# A minibinder against a Mur ligase C-terminal domain

The site on this Mur ligase C-terminal domain-containing protein from Sphingomonadales posed a problem of mixed chemistry. Nonpolar helical surface lay beside loops bearing charged and aromatic side chains, so a binder had to cover the greasy parts without stranding polar groups away from water.

Target sequence, possibly one domain of the protein: MLRHQGAVHVPEAAMRAAADWAHWPARMQRLGDGPLRARLPEGSDLWLDGAHNPNAAQPVARALRTLARGRPVTLVIGMLANKEADAVLRILAPSVHRLVAVPVPGHAHHAPDALATIGRDLGLAVETAPTIPAALDRVDAARLVLIAGSLYLAGEVLALNDEVPD

Starting binder, 66 residues: SEKEKKKKKLLAAIPYIIRYLLNYFELLEEAKKNGGDDEEAEKIIKAIKDLIEELIEAIKEFKKLQ

Computed backbone of the complex, before any changes:
């Protein structure tokens, strides 16, 4: 089904995605209009990346410095229990101003309070939220928002923003 | 239903992981081109292996819901 619906579009979409990735070496995806994007103040950007281990986090940290264009960066993060949260957050922290920690429902994950503690120790303003929508509702001024930390969280975000292919 | 919501999340996650893998293959090619930086290449290879494991698990979960 996915392949059938996307067969004609997938080659072209893959070529566009590859061109975007060559310019931005991170695999970051800007979210389009949708229910999650609509929760953010006008002028905000909403980005998504797995960033689930130190190797994945490095290019994200570099991309954030460019994409932010001087705006504050809010990181919404949820991480599976078997991932190196300290290492990932240490890599991202220099490019981030505020952290909102969330659970990863249905999977063993770092408690949001544990992630917030790590972020606080790294000098970030920190919060927790029970869901992705709740975390986005905490954003009260235009900024760059990155949702990261788990590929399962990325799937949830895409589903919530109506970006799942038919 | 909760089952349909879970399917939808996995249908979104699987293509996302594949795009992630394609990008890592490009990064590996670039690391090899830059004078054979073996340390950077090994990090990228490890990330690719981790992503393949994530993809397999996502597919297994999707198949359970069929």
């Amino acid at each position: 089904m996915l392949r059938h619906q996307g067969a004609v579009h997938v080659p072209e979409a893959a070529m566009r995605a590859a061109a975007d990735w060559a310019h931005w070496p991170a695999r970051m995806q800007r979210l389009g209009d949708g229910p999650l994007r609509a929760r953010l103040p006008e002028g905000s950007d909403l980005w998504l990346d797995g960033a689930h281990n130190p190797n994945a986090a490095q290019p994200v940290a570099r991309a954030l410095r460019t994409l932010a264009r001087g705006r504050p960066v809010t990181l919404v993060i949820g991480m599976l229990a078997n991932k190196e949260a300290d290492a990932v957050l240490r890599i991202l922290a220099p490019s981030v101003h505020r952290l909102v920690a969330v659970p990863v429902p249905g999977h063993a994950h770092h408690a949001p309070d544990a992630l917030a503690t790590i972020g606080r120790d790294l000098g970030l303003a920190v919060e927790t939220a029970p869901t992705i929508p709740a975390a986005l509702d905490r954003v009260d001024a235009a900024r760059l928002v990155l949702i990261a930390g788990s590929l399962y969280l990325a799937g949830e975000v895409l589903a919530l923003n109506d970006e799942v292919p038919d | 239903s909760e089952k349909e919501k879970k399917k939808k999340k996995l249908l979104a996650a699987i293509p996302y992981i594949i795009r992630y893998l394609l990008n890592y293959f490009e990064l590996l090619e670039e690391a090899k081109k830059n004078g054979g930086d073996d340390e950077e290449a090994e990090k990228i290879i490890k990330a690719i292996k981790d992503l393949i494991e994530e993809l397999i698990e996502a597919i297994k979960e999707f198949k359970k819901l069929q």

All structures and all shifts in binding came from computation, not experiment. Each trial changed the best binder so far, called the template, and was compared with it.

## The tyrosines of helix 1

Trial 1 was Tyr16Phe+Leu27Asn. Binder Tyr16 had packed against target Leu48, Leu151, Ala154 and Leu158 and hydrogen-bonded to the backbone of Leu48 and Gly50, while Leu27 grazed target Pro25 and Arg27. The pair was predicted to be neutral and was not kept. Phe16 lost the hydrogen bonds but retained the packing and added target Trp21, Gln29 and Asp49, which may have compensated. Asn27 only brushed target Asn55.

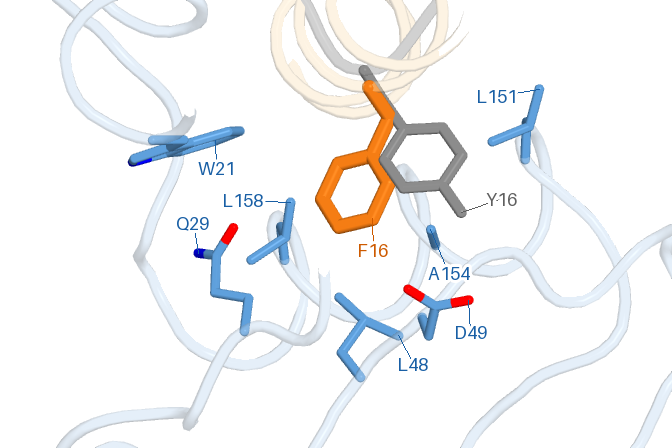
Tyr16Phe near target Trp21, Leu48 and Leu151, with the old binder laid onto the new pose, the old side chain gray, the new one orange and target residues blue. Only one of the repeated predictions is pictured each time, with dashes for its possible hydrogen bonds; a bond that most other predictions lack is treated as absent in the text.

Trial 2 made Tyr20Glu+Tyr24Leu. Binder Tyr20 had lain against target Arg27, Asp49, Gly50, Ala56 and Leu151, hydrogen-bonding to Asp49 and the Ala51 backbone. Binder Tyr24 had packed on and hydrogen-bonded to target Arg27. The variant underperformed in silico and could not be placed reliably. Removing two rings and putting a carboxylate near target Asp49 could both have contributed.

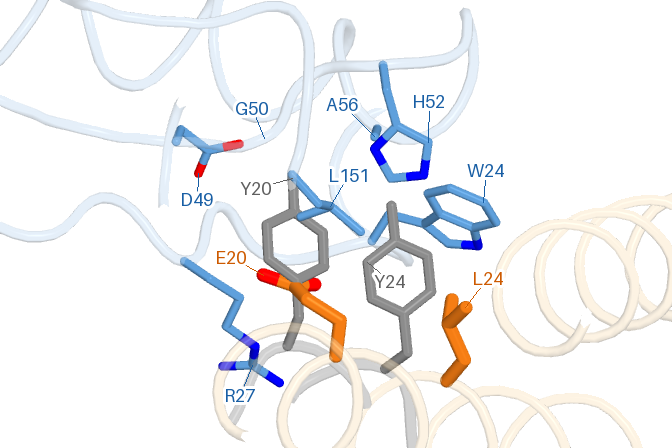
Tyr20Glu+Tyr24Leu with target Arg27, Asp49 and Leu151.

## The nonpolar patch and its borders

Trial 3 tested Ala12Leu, where the binder's methyl group had rested on target Gly155, Leu158 and Val164. It outperformed the template by a wide margin in silico and replaced it. Leu12 kept those contacts and reached target Ala159, probably burying nonpolar surface that alanine had left uncovered. The pose also shifted: binder Lys6 bonded to the target Gly106 backbone, and Tyr16 traded packing on target Leu48 for Arg27 and Pro165.

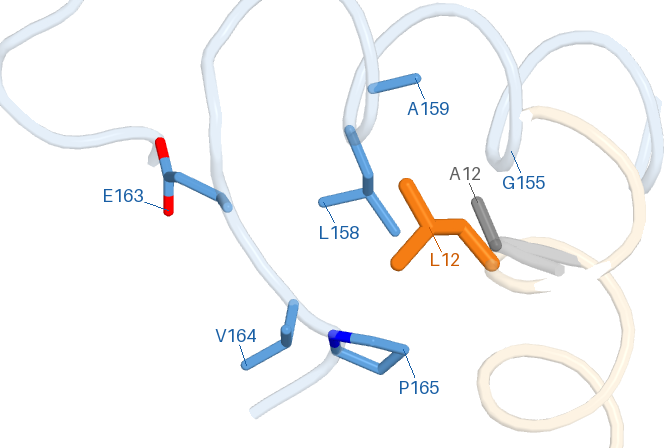
Ala12Leu with target Gly155, Leu158, Ala159 and Val164, the old binder laid onto the new pose.

Trial 4 combined Tyr24Arg+Ala58Ile. Binder Tyr24 now lay on target Trp24, and Ala58, in helix 2, on target Tyr152. The combination was predicted to be severely damaging. Arg24 merely skimmed target Pro25 and Arg27, Ile58 stayed on Tyr152, and binder Leu12 lost target Gly155 and Val164. The branched isoleucine may have wedged the surfaces apart, though this trial could not separate the changes.

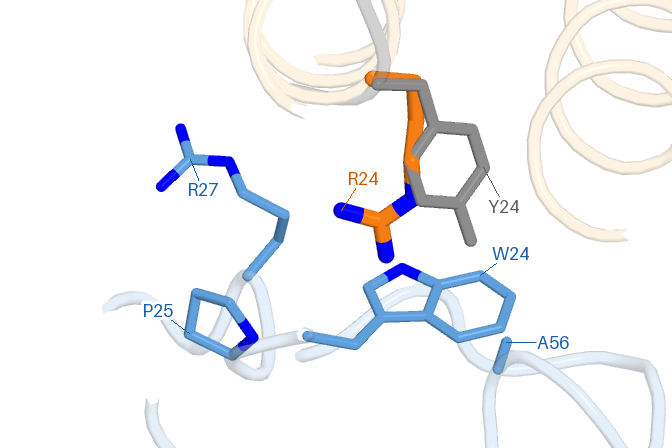
Tyr24Arg with target Trp24, Pro25 and Arg27.

In trial 5, Glu40Ala+Glu54Gln removed two charges from helix 2. Binder Glu40 had hydrogen-bonded to target Trp24, and Glu54 had formed a salt bridge with target Lys83 while packing on Leu151. The variant underperformed badly in silico, with no dependable binding mode. Glutamine keeps the shape of glutamate but not its charge, making the lost salt bridge a plausible cause.

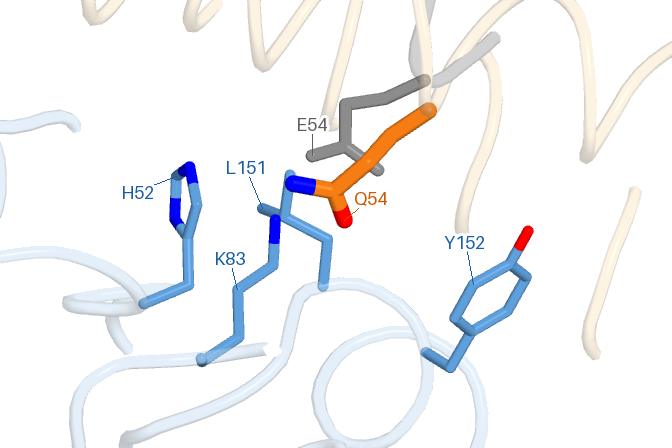
Glu54Gln with target Lys83, Leu151 and Tyr152.

Trial 6 was Lys9Ala, at a binder lysine that had packed against target Glu156. The prediction was neutral, and the template stayed. Ala9 still touched Glu156, suggesting that the lysine's long, charged end had added little.

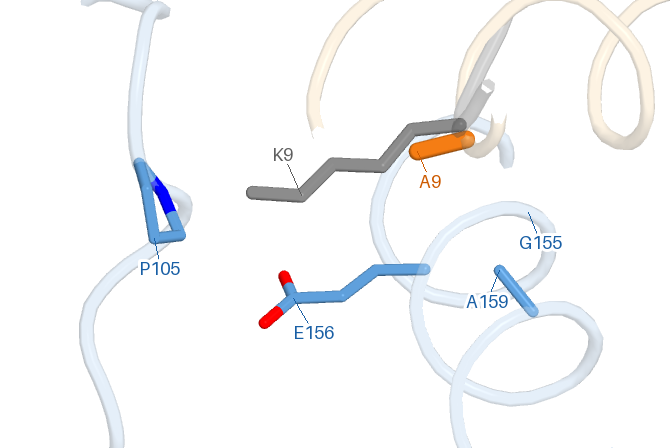
Lys9Ala with target Gly155, Glu156 and Ala159.

Trial 7 paired Leu12Phe+Leu51Asn. Binder Leu12 had covered target Gly155, Leu158, Ala159 and Val164, while Leu51 lightly touched target His52 and Leu151. These changes were predicted to be deleterious. Phe12 exchanged target Val164 for Asp162 as the pose moved, and Asn51 remained in marginal contact. The rigid ring may have fitted less well than leucine, or the polar asparagine may have been costly beside target Leu151.

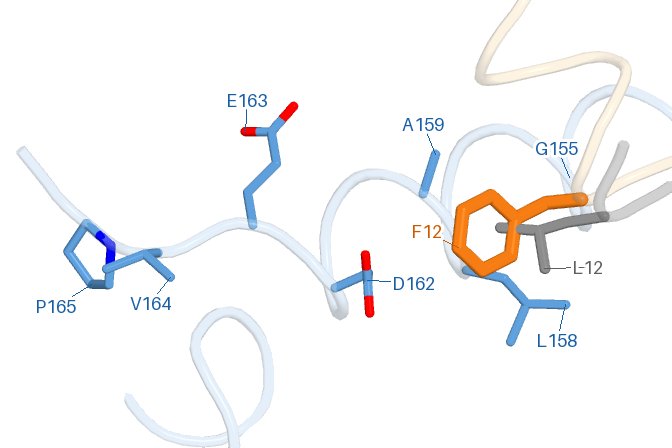
Leu12Phe with target Leu158, Asp162 and Val164.

Trial 8 introduced Lys6Leu+Tyr16Ile. Binder Lys6 had bonded to the target Gly106 backbone. Tyr16 had bonded to the target Gly50 backbone and packed on Arg27, Leu151, Ala154, Leu158 and Pro165. In silico the variant underperformed heavily, and its position on the target was uncertain. Neither new side chain could form a hydrogen bond, and isoleucine probably lacked the reach of the ring.

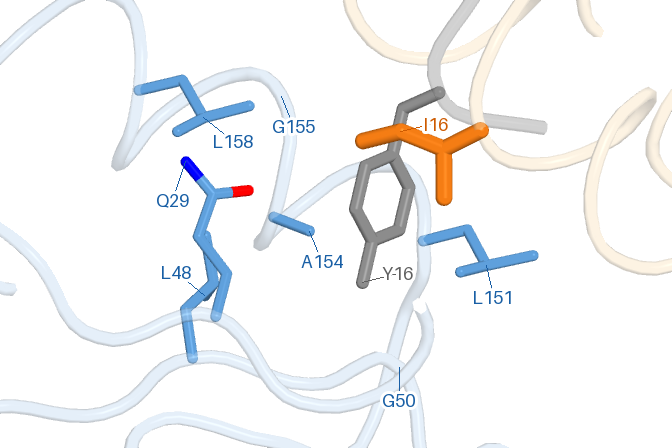
Tyr16Ile with target Gly50, Leu151 and Leu158.

Trial 9 joined Lys9Ala+Tyr24Arg, at binder residues that had packed on target Glu156 and Trp24, respectively. The pair was predicted to be advantageous and became the template. Both replacements kept their partners. Since Lys9Ala alone had been neutral, Arg24 was the likely source of the gain, at least alongside Ala9. Arginine can form a cation–π interaction with tryptophan, though the contacts did not establish one. The result also cast suspicion on Ala58Ile in trial 4.

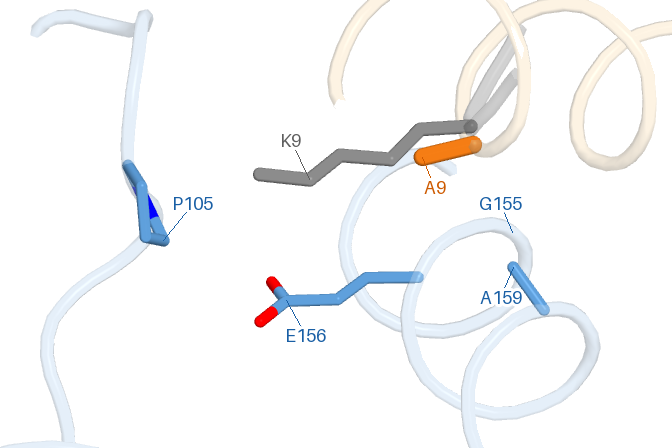
Lys9Ala with target Pro105, Glu156 and Ala159.

Trial 10 made Leu12Ser, replacing the binder leucine spread across target Gly155, Leu158, Ala159 and Val164. The serine variant underperformed in silico. Ser12 touched only Gly155, consistent with this patch favoring a sizeable nonpolar side chain.

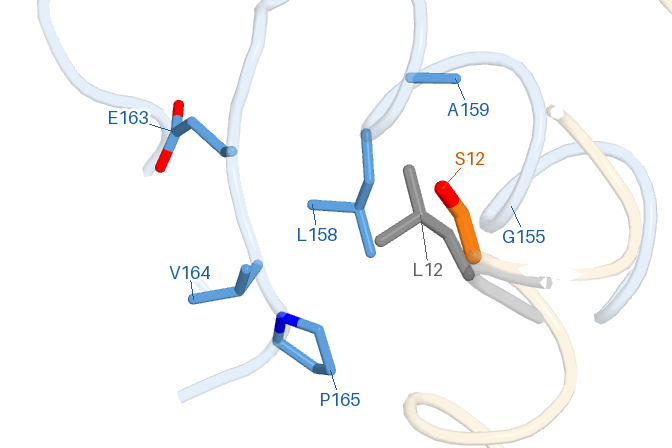
Leu12Ser with target Gly155, Leu158 and Val164.

Trial 11 was Ala13Leu, where the binder alanine had just reached target Leu151, Tyr152 and Gly155. This change was predicted to be strongly deleterious. Leu13 packed on those residues, but binder Ala9, Leu12 and Pro15 lost target Glu156, Gly155 and Pro165, respectively. The leucine probably propped helix 1 away from the surface, gaining contact at its neighbors' expense.

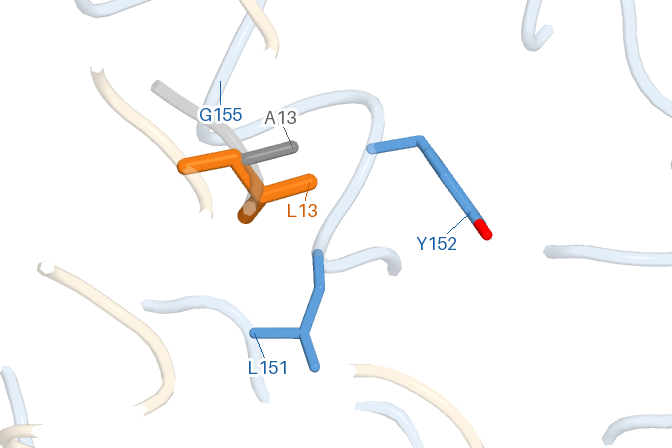
Ala13Leu with target Leu151, Tyr152 and Gly155.

## The Trp24 and Pro165 loops of the target

Trial 12 made Lys7Met+Ala31Val, at binder positions that had no consistent contact with the target. The pair was predicted to be very damaging, and no trustworthy complex emerged. The contacts offered no explanation, although valine's low helix propensity might have disturbed the binder's fold.

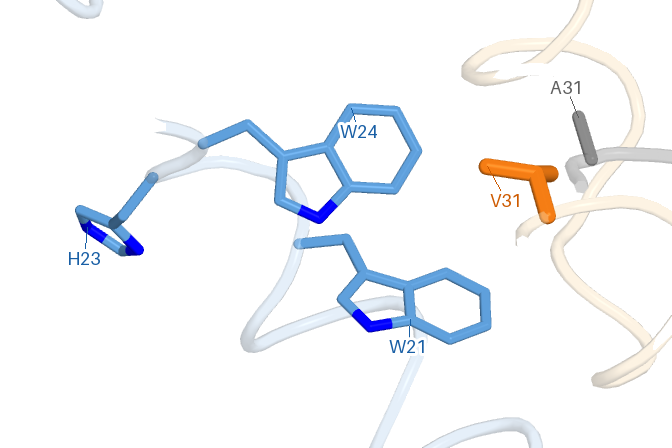
Ala31Val with target Trp21, His23 and Trp24.

Trial 13 combined Tyr16Phe+Arg24Tyr. Binder Tyr16 had bonded to the target Gly50 backbone and packed on Leu151, Ala154, Leu158 and Pro165, while Arg24 lay against target Trp24. The variant greatly underperformed the template in silico. Phe16 packed more widely but lost the hydrogen bond, Tyr24 stayed on Trp24, and binder Arg19 came close to the like-charged target Arg27. Phe16 had been tolerated in trial 1, so losing Arg24 probably contributed, though the hydroxyl may have mattered more in this pose.

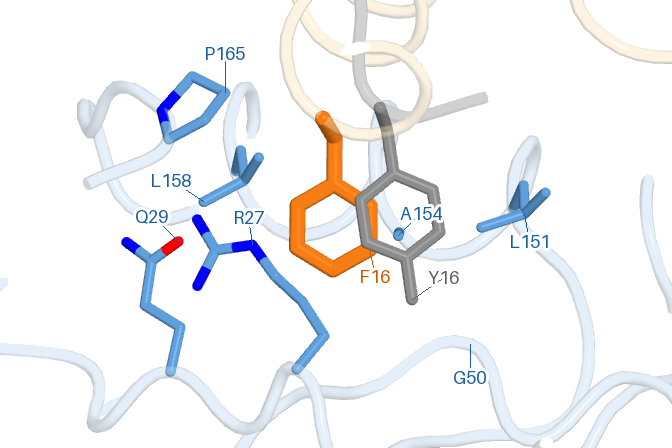
Tyr16Phe with target Arg27, Gly50 and Leu151.

In trial 14, Arg24Pro+Leu27Ile replaced two binder residues that had packed on target Trp24, with Leu27 also meeting Pro25. The predicted effect was sharply deleterious. Pro24 hardly reached Trp24, and Ile27 lost Pro25. Proline lacks the backbone NH that a helix needs, so distortion of helix 1 may have compounded the lost packing.

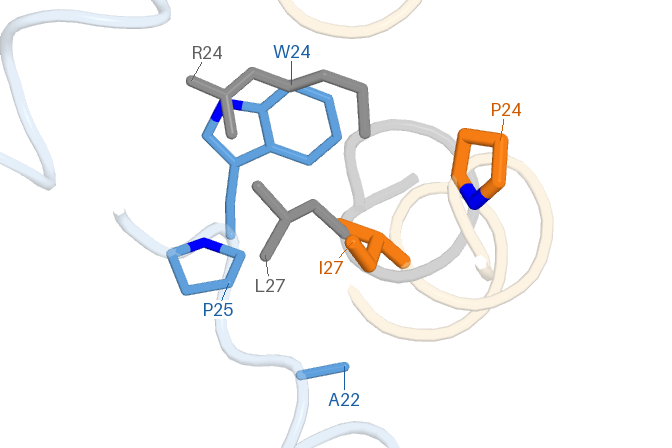
Arg24Pro+Leu27Ile with target Trp24 and Pro25, the old binder laid onto the new pose.

Trial 15 tested Tyr16His, at the binder ring that had linked the target Gly50 backbone with Leu151, Ala154, Leu158 and Pro165. On its own, it was predicted to be highly damaging, leaving the binder's placement unresolved. Histidine is smaller and more polar than tyrosine or phenylalanine, and probably suited this largely nonpolar pocket poorly.

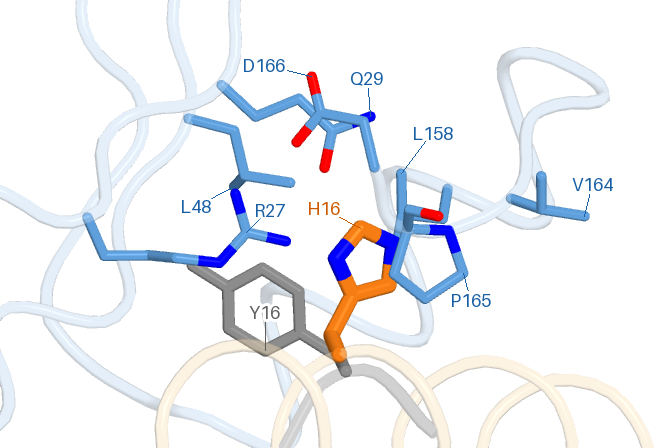
Tyr16His with target Leu48, Leu158 and Pro165, the variant laid onto the earlier design's pose.

Trial 16 made Pro15Gln+Glu40Ala. Binder Pro15 had packed on target Pro165, and Glu40 by then only grazed target Trp24. The variant outperformed the template in silico and was carried forward. Both contacts persisted, so they did not explain the gain. Removing a proline may have regularized helix 1, but neither change was tested alone. Glu40Ala's presence here made Glu54Gln the likelier liability in trial 5.

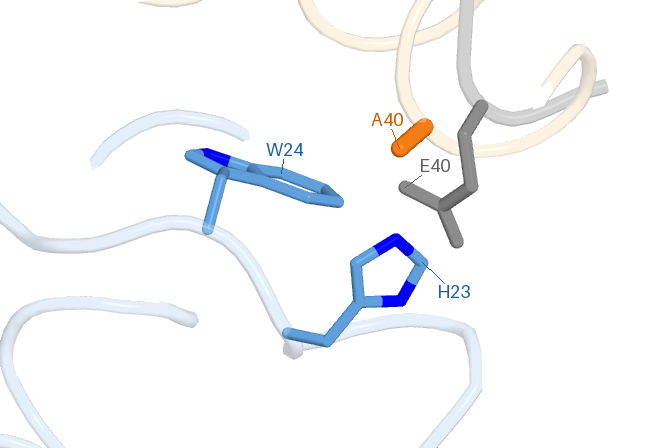
Glu40Ala with target His23 and Trp24.

## The interface as a whole

The best design carried Lys9Ala+Ala12Leu+Pro15Gln+Tyr24Arg+Glu40Ala. It far outperformed the starting binder in silico, with a confidently modelled interface.

Final binder: SEKEKKKKALLLAIQYIIRYLLNRFELLEEAKKNGGDDEAAEKIIKAIKDLIEELIEAIKEFKKLQ

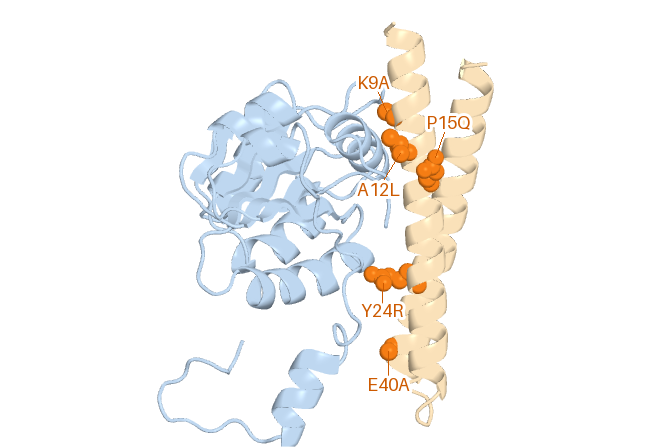
The whole final complex, with the target pale blue, the binder pale orange and side chains that differ from the start as orange spheres.

The predictions favored a medium-sized aliphatic side chain, leucine, at binder position 12, over target Gly155, Leu158, Ala159 and Val164. Position 13 needed to stay small, and position 16 suited a large aromatic ring, most consistently tyrosine bonded to the target Gly50 backbone.

Evidence from paired changes was less direct. It favored binder Tyr20 against target Asp49 and Leu151, Arg24 at the target Trp24–Pro25 loop, Glu54 opposite target Lys83, and a small residue at 58 against target Tyr152. Binder positions 9 and 40 appeared to accept alanine. The predictions argued against small polar residues at 12, histidine at 16, added bulk at 13 and, more tentatively, proline within helix 1.